# Mutations in a minibinder against a HigA-family antidote protein

The target is a bacterial addiction module antidote protein of the HigA family.

Target sequence: MAPVSHPGRLLKRELAARKLSANRLALDIGVPSGRITDILNGRRSITADTAVRLGRYFGNAPQFWLDLQSQYDIAVIERDKGAEIDRQVRPADAA

Starting binder sequence: MSEEELEEEESKYLQAMMKIYGIVYRSKDPELRGRMRKFLKLSKIMYRGLIVDNSPENRELLRLQYEKAKELLEEYRRRKQ

The predicted pose of the binder on its target:
Amino acid sequence: MAPVSHPGRLLKRELAARKLSANRLALDIGVPSGRITDILNGRRSITADTAVRLGRYFGNAPQFWLDLQSQYDIAVIERDKGAEIDRQVRPADAA
Amino acid sequence: MSEEELEEEESKYLQAMMKIYGIVYRSKDPELRGRMRKFLKLSKIMYRGLIVDNSPENRELLRLQYEKAKELLEEYRRRKQ
């Protein structure tokens, strides 16, 4: 099974397509460059603050980035802890 | 299919989704926005499935969803004219 795709991979491709460096993006949206590089390398989540800034910069909906991050986070938990959570959690309607 | 080819297909799909999210966010056409919202809901379920299980079946679903996204975007462009 292929690795789960972090949202930073899409952002990396967007930067490459625009010939835009991580440092230039960080400058243009007013954040520390480490935040961008950590996101691009899968070490940091896209927060609401970052999503709004990216949306203003690229002209798209902040909700796109947040939904992508949420889907990734859920997928990782399901992969890594899903079976354990199934054993620990009793569904509300199971009784 | 190579890892680079798969990344390209995924990227094209996500770029189309990004555009549709933007249209839903800004559009004043309730009929088209409603259809796009329904598409986004179903497409998110499919995409999460692909993230968990990168099978040939799930990759084909991604391609089909990408084709549907392109149809919706084309319809938006026509209505905007």

All structures and outcomes here are computed predictions, not laboratory measurements.

## 1. Gln15Thr

Applied to the starting binder, Gln15Thr is predicted to be neutral for binding. Gln15, in the binder's first helix, only grazes target Glu14, whereas threonine forms a hydrogen bond to it. The new bond brings no evident gain, and the starting sequence remains the working design.

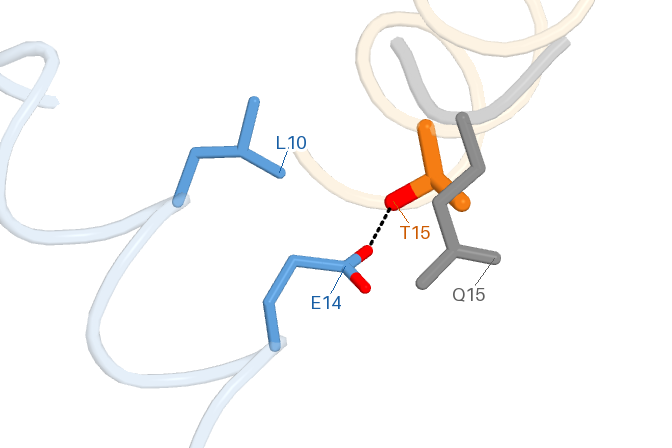
Gln15Thr near target Leu10 and Glu14, with the old side chain in gray, the new one in orange and target residues in blue. These views use one predicted model apiece and draw its polar contacts as dashes; only those that persist from model to model count as bonds in the text.

## 2. Glu7Ala

For Glu7Ala, the computed effect on binding is neutral. Alanine gives up the salt bridges to target Arg9 and Arg13, instead resting against Arg13 with a backbone hydrogen bond. Binder Ser11 also loses its hydrogen bond to Arg13. The charge at position 7 appears dispensable, but the mutation is not kept.

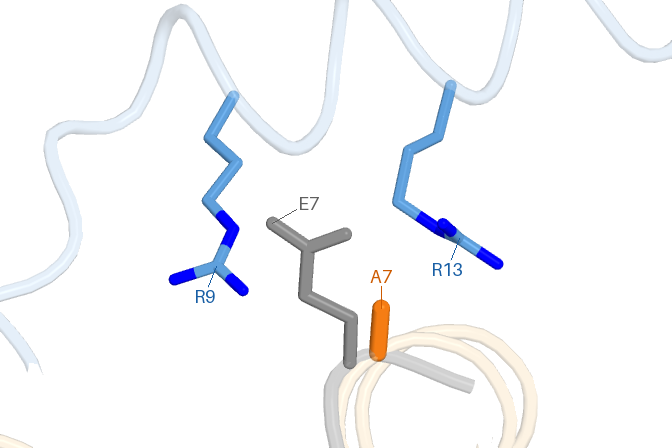
Glu7Ala with target Arg9 and Arg13.

## 3. Lys44Asn + Arg48His

Should the binder carry Lys44Asn + Arg48His, its predicted affinity holds steady. In the second helix, Asn44 hydrogen-bonds to target Gln71 but lacks lysine's salt bridge to target Asp67. His48 lies against target Ile74 and Ala75 and hydrogen-bonds to Glu78, where arginine made only glancing contact. Loss and gain may cancel, and neither mutation is retained.

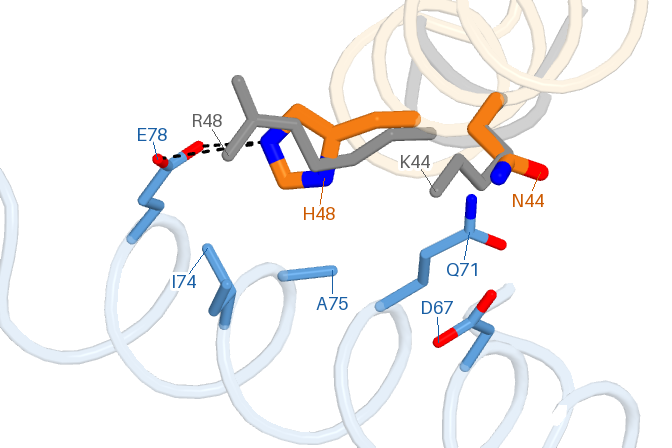
Lys44Asn + Arg48His with target Asp67, Gln71, Ile74, Ala75 and Glu78.

## 4. Tyr21Ser

Tyr21Ser is predicted to leave binding essentially unchanged. The tyrosine covers target Gln63, Phe64 and Asp67 and hydrogen-bonds to Asp67; serine keeps only the Phe64 contact. Binder Ser11 loses its bond to target Arg13, but binder Gln15 gains contact with target Leu10, and binder Met18 with target Phe58 and the Asn60 side of the site, which may compensate. Tyr21 stays.

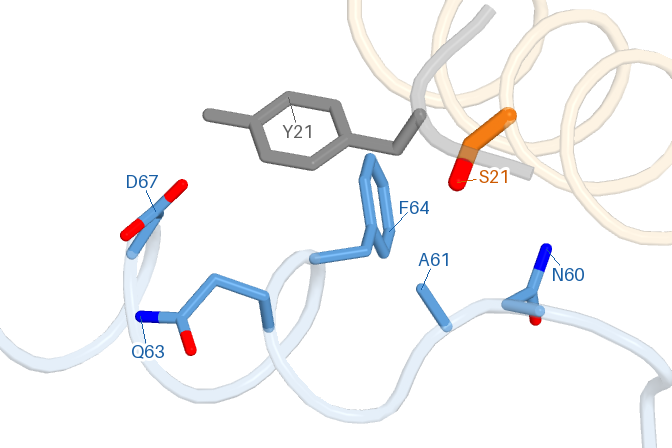
Tyr21Ser with target Asn60, Ala61, Gln63, Phe64 and Asp67.

## 5. Glu8Gln + Tyr47Val

With Glu8Gln + Tyr47Val in place, the target is predicted to be engaged less well than by the working design. Binder Glu8 originally brushes target Arg13, and binder Tyr47 skims target Ser5, Leu68 and Gln71. The mutant cannot be placed reliably on the target, so the cost could come from the lost charge, the lost ring or both. The pair is dropped.

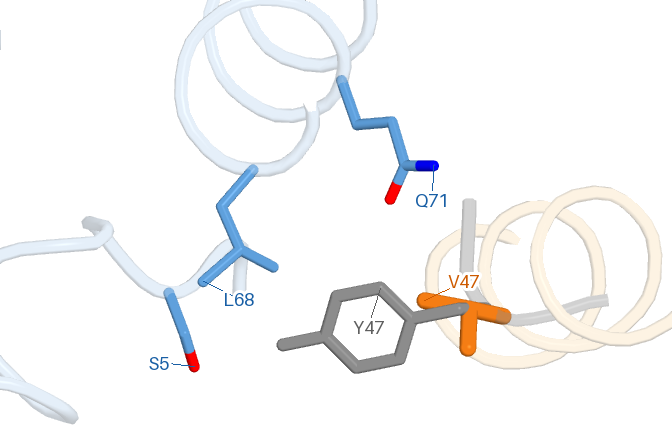
Tyr47Val with target Ser5, Leu68 and Gln71.

## 6. Asp53Glu

The predicted affinity of the Asp53Glu mutant comes out even with the working design. Neither acid makes lasting contact with the target from this binder loop, although binder Leu14 picks up contact with target Leu68. The mutation is not kept.

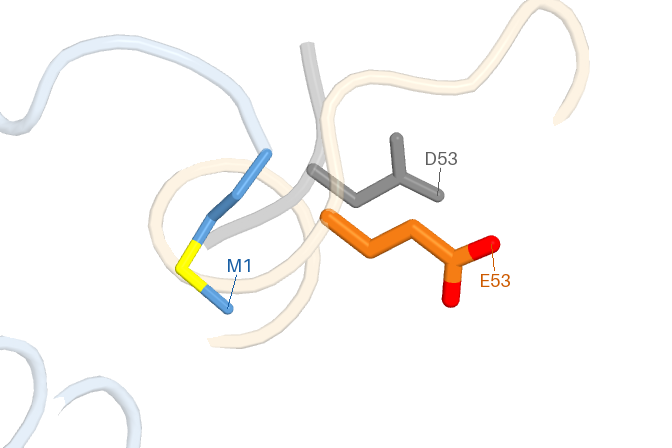
Asp53Glu with target Met1.

## 7. Leu14Ile

Leu14Ile is predicted to be detrimental to binding. Binder Leu14 sits against target Leu10, while the mutant has no dependable modelled position. Isoleucine is the same size and similarly hydrophobic, so shape is the likelier cause: branching next to the backbone may fit poorly here. Leucine is retained.

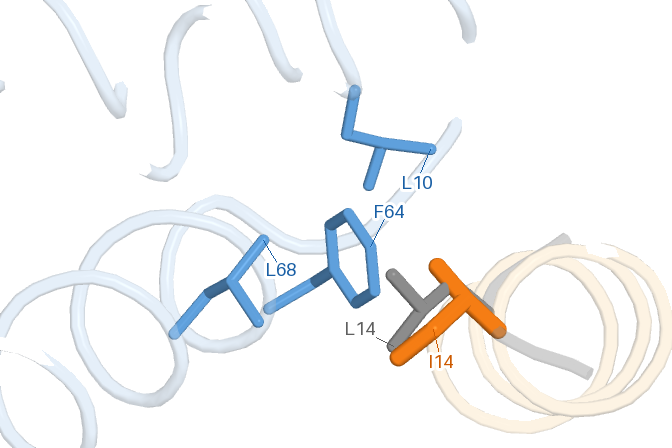
Leu14Ile with target Leu10, Phe64 and Leu68.

## 8. Met18Gln + Ile51Val

For Met18Gln + Ile51Val, the computed effect on binding is unfavorable. Binder Met18 lies against target Asn60 and Phe64, and binder Ile51 against target Val4 and Ala75. The mutant's placement is uncertain. A polar amide may suit Phe64 less well than methionine does, but its effect cannot be separated from the valine's. Both are discarded.

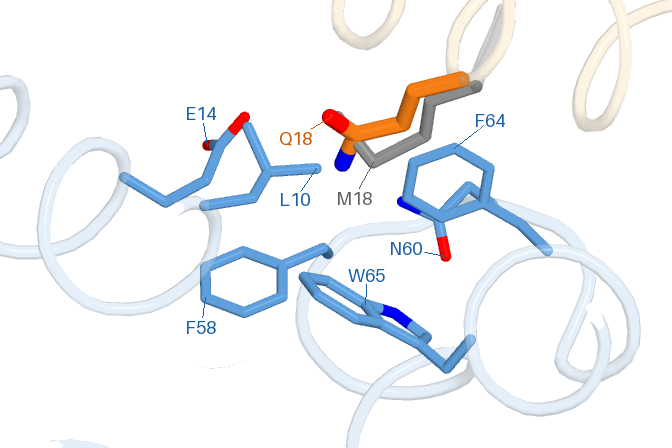
Met18Gln with target Leu10, Glu14, Phe58, Asn60, Phe64 and Trp65.

## 9. Ile51Thr

If the binder carries Ile51Thr, its affinity is expected to stay about the same. Threonine preserves the contacts with target Val4 and Ala75, while binder Leu14 and Tyr47 settle against target Leu68 and Gln71, respectively. The site seems to tolerate a smaller, more polar residue, but the working design is unchanged.

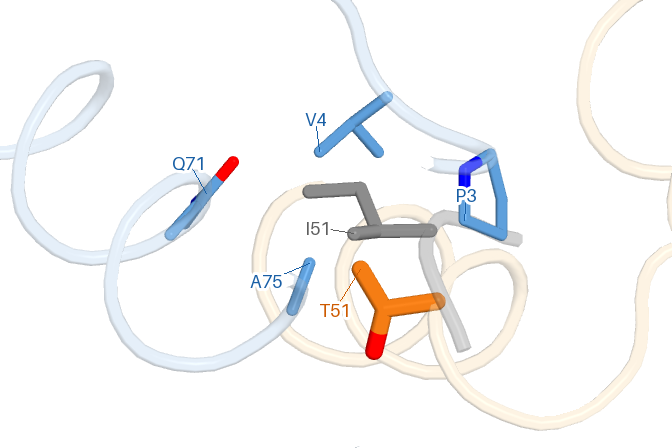
Ile51Thr with target Pro3, Val4, Gln71 and Ala75, the old binder superimposed on the new pose.

## 10. Ser11Thr + Gln15Leu

Ser11Thr + Gln15Leu is predicted to strengthen binding. Serine's hydrogen bond to target Arg13 is lost, and threonine only lightly touches target Leu10 and Arg13. Leu15 exchanges glutamine's faint contact with target Glu14 for hydrophobic packing against Leu10. That packing is a plausible source of the gain, though neither mutation is tested alone. Both enter the working design.

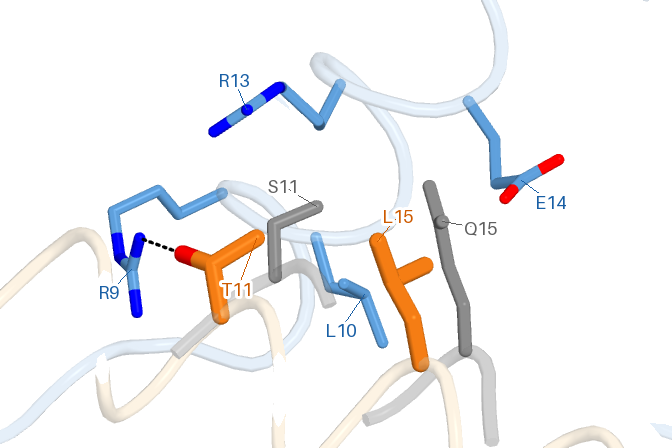
Ser11Thr + Gln15Leu with target Arg9, Leu10, Arg13 and Glu14.

## 11. Glu8Asp + Ile51Val

With Glu8Asp + Ile51Val, modelled binding is poorer than that of the new working design. Binder Glu8 by now forms a salt bridge with target Arg13, which the shorter aspartate scarcely reaches. Val51 keeps the contacts with target Val4 and Ala75. The lost bridge is the more visible explanation, although valine may contribute. Neither is carried forward.

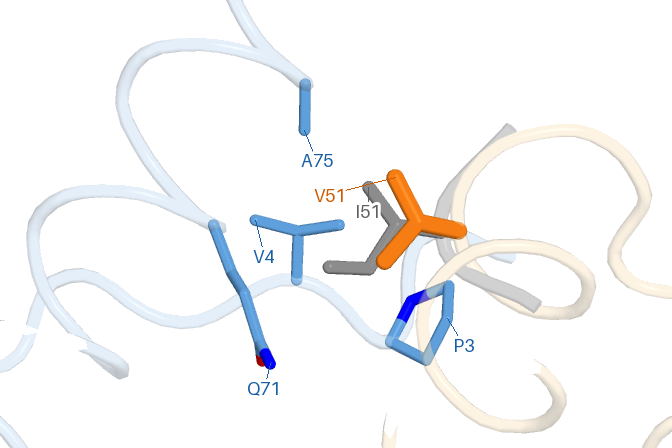
Ile51Val with target Pro3, Val4, Gln71 and Ala75.

## 12. Tyr25His

Set against the working design, Tyr25His comes out level in predicted affinity. The tyrosine rests on target Ala61 and Pro62, and the smaller histidine ring on Ala61 alone. Reaching Pro62 seems to matter little here, and Tyr25 remains.

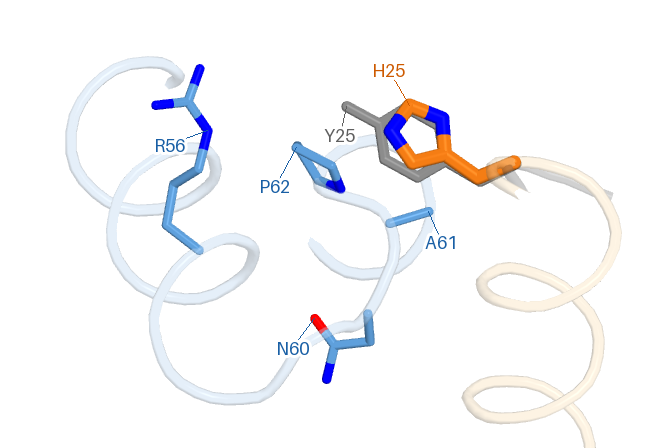
Tyr25His with target Arg56, Asn60, Ala61 and Pro62.

## 13. Gly22Asp + Ile51Leu

Applied to this binder, Gly22Asp + Ile51Leu is predicted to benefit binding. Glycine hardly meets target Ala61, whereas aspartate hydrogen-bonds to its backbone. Leu51 adds target Gln71 to the existing Val4 and Ala75 contacts. Binder Met18, Tyr47 and Arg48 gain packing against target Trp65, Leu68 and Ile74, respectively, while binder Glu7 loses its packing with target Arg9. Both helices appear better seated, but the credit cannot be divided. The pair is adopted.

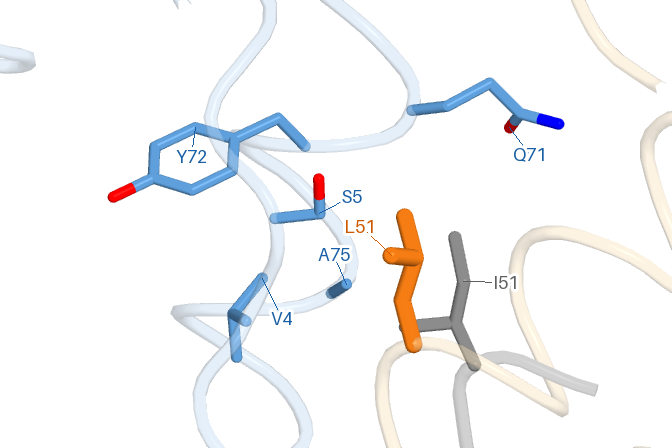
Ile51Leu with target Val4, Ser5, Gln71, Tyr72 and Ala75.

## 14. Leu14Ser

For Leu14Ser, the computed effect on binding is strongly unfavorable. Binder Leu14 now spans target Leu10 and Leu68, and the serine mutant yields no reliable bound arrangement. Serine is probably too short to cover these leucines. Taken with Leu14Ile, this suggests that both reach and shape matter, and Leu14 stays.

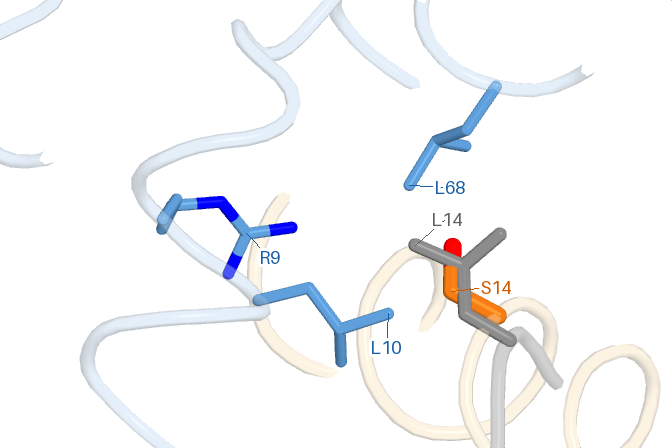
Leu14Ser with target Arg9, Leu10 and Leu68.

## 15. Glu10Pro

Should the binder carry Glu10Pro, its predicted affinity falls sharply. The glutamate hydrogen-bonds to target Ser5 and forms a salt bridge with target Arg9; proline makes no persistent contact. Lacking a backbone amide hydrogen, proline may also distort the first helix, so the loss need not reflect charge alone. The mutation is rejected.

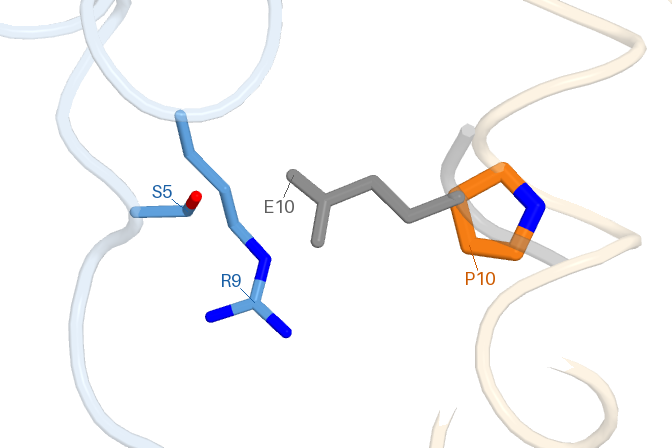
Glu10Pro with target Ser5 and Arg9.

## 16. Leu50Tyr

Leu50Tyr is predicted to improve binding. Neither residue makes steady contact with the target from this position in the second helix. Elsewhere, binder Glu7 and Tyr47 gain packing against target Arg9 and Gln71, while binder Tyr25 and Lys44 lose theirs with target Pro62 and Gln71. These mixed shifts do not explain the gain, which may be indirect. Tyr50 joins the working design.

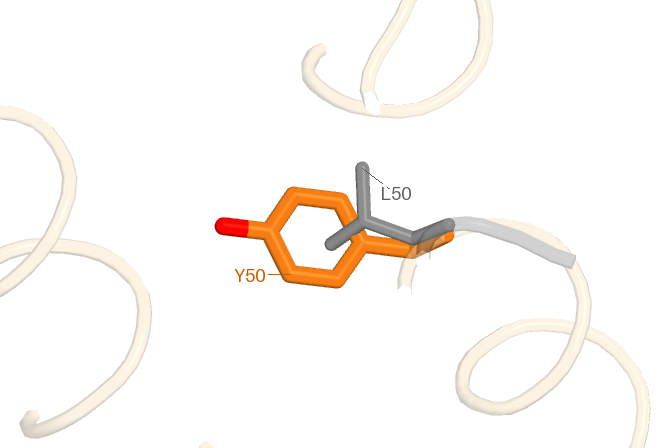
Leu50Tyr, with no target residue close enough to be drawn.

## 17. Arg26Phe

With Arg26Phe in place, the target is predicted to be engaged better than by the working design. Arginine hydrogen-bonds to the backbone of target Gly59. Phenylalanine instead lies against target Gly59 and Asn60, and binder Tyr25 regains target Pro62. A flat ring may suit this loop better than a flexible, charged chain. Phe26 is kept.

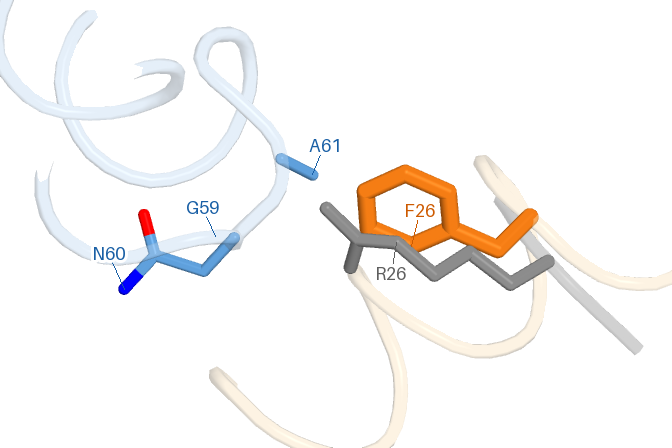
Arg26Phe with target Gly59, Asn60 and Ala61.

## 18. Leu14Gln

The predicted affinity of the Leu14Gln mutant comes out even with the working design. Glutamine maintains the packing against target Leu10 and Leu68 and adds a hydrogen bond to target Arg9. Like leucine, and unlike isoleucine or serine, it is fairly long and unbranched next to the backbone, so geometry may matter more here than hydrophobicity. Leu14 is retained.

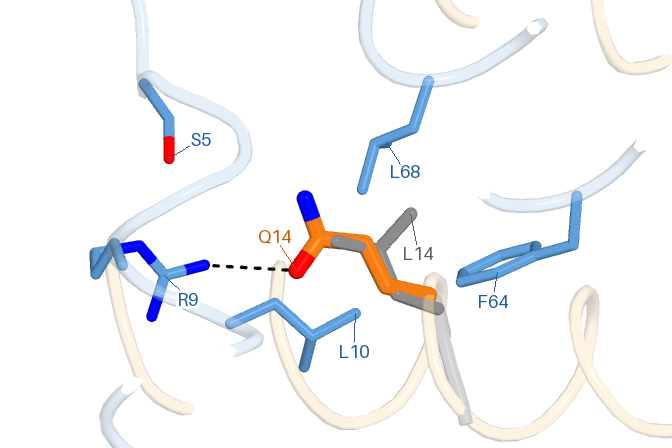
Leu14Gln with target Ser5, Arg9, Leu10, Phe64 and Leu68.

## The final design

The best design overall is mutant 17, carrying Ser11Thr + Gln15Leu + Gly22Asp + Arg26Phe + Leu50Tyr + Ile51Leu. It is predicted to bind far better than the starting binder, and its interface is modelled with confidence.

Final binder sequence: MSEEELEEEETKYLLAMMKIYDIVYFSKDPELRGRMRKFLKLSKIMYRGYLVDNSPENRELLRLQYEKAKELLEEYRRRKQ

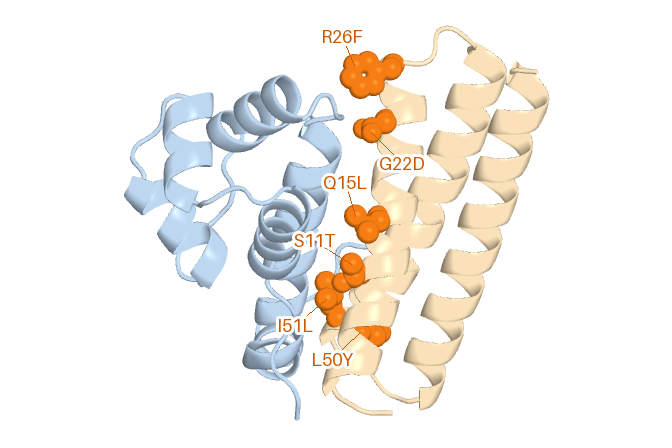
The final complex, with the target in pale blue, the binder in pale orange and the side chains that differ from the start as orange spheres.

## What the predictions favor

Along the binder's first helix, the predictions favor leucine, or the similarly long glutamine, at position 14 against target Leu10 and Leu68. Beside it, Met18 covers target Asn60, Phe64 and Trp65. Glutamates at binder positions 8 and 10 pair with target Arg13 and Arg9. The target's Gly59–Ala61 loop is met by an aromatic ring at position 26 and by Asp22, which bonds to its backbone.

On the second helix, binder Tyr47 lies against target Leu68 and Gln71, and Leu51 against target Val4, Gln71 and Ala75. Tyr50 helps in the predictions without a direct contact. Thr11 with Leu15, and Asp22 with Leu51, are supported only as pairs. Binder positions 7, 21, 25 and 53, and 44 together with 48, tolerate the substitutions tried, so a visible salt bridge or hydrogen bond is not necessarily an important one.

The clearest things to avoid are serine at position 14 and proline at position 10, followed by isoleucine at 14. The predictions also disfavor Glu8Gln + Tyr47Val, Met18Gln + Ile51Val and Glu8Asp + Ile51Val, although the responsible mutation in each pair is unresolved.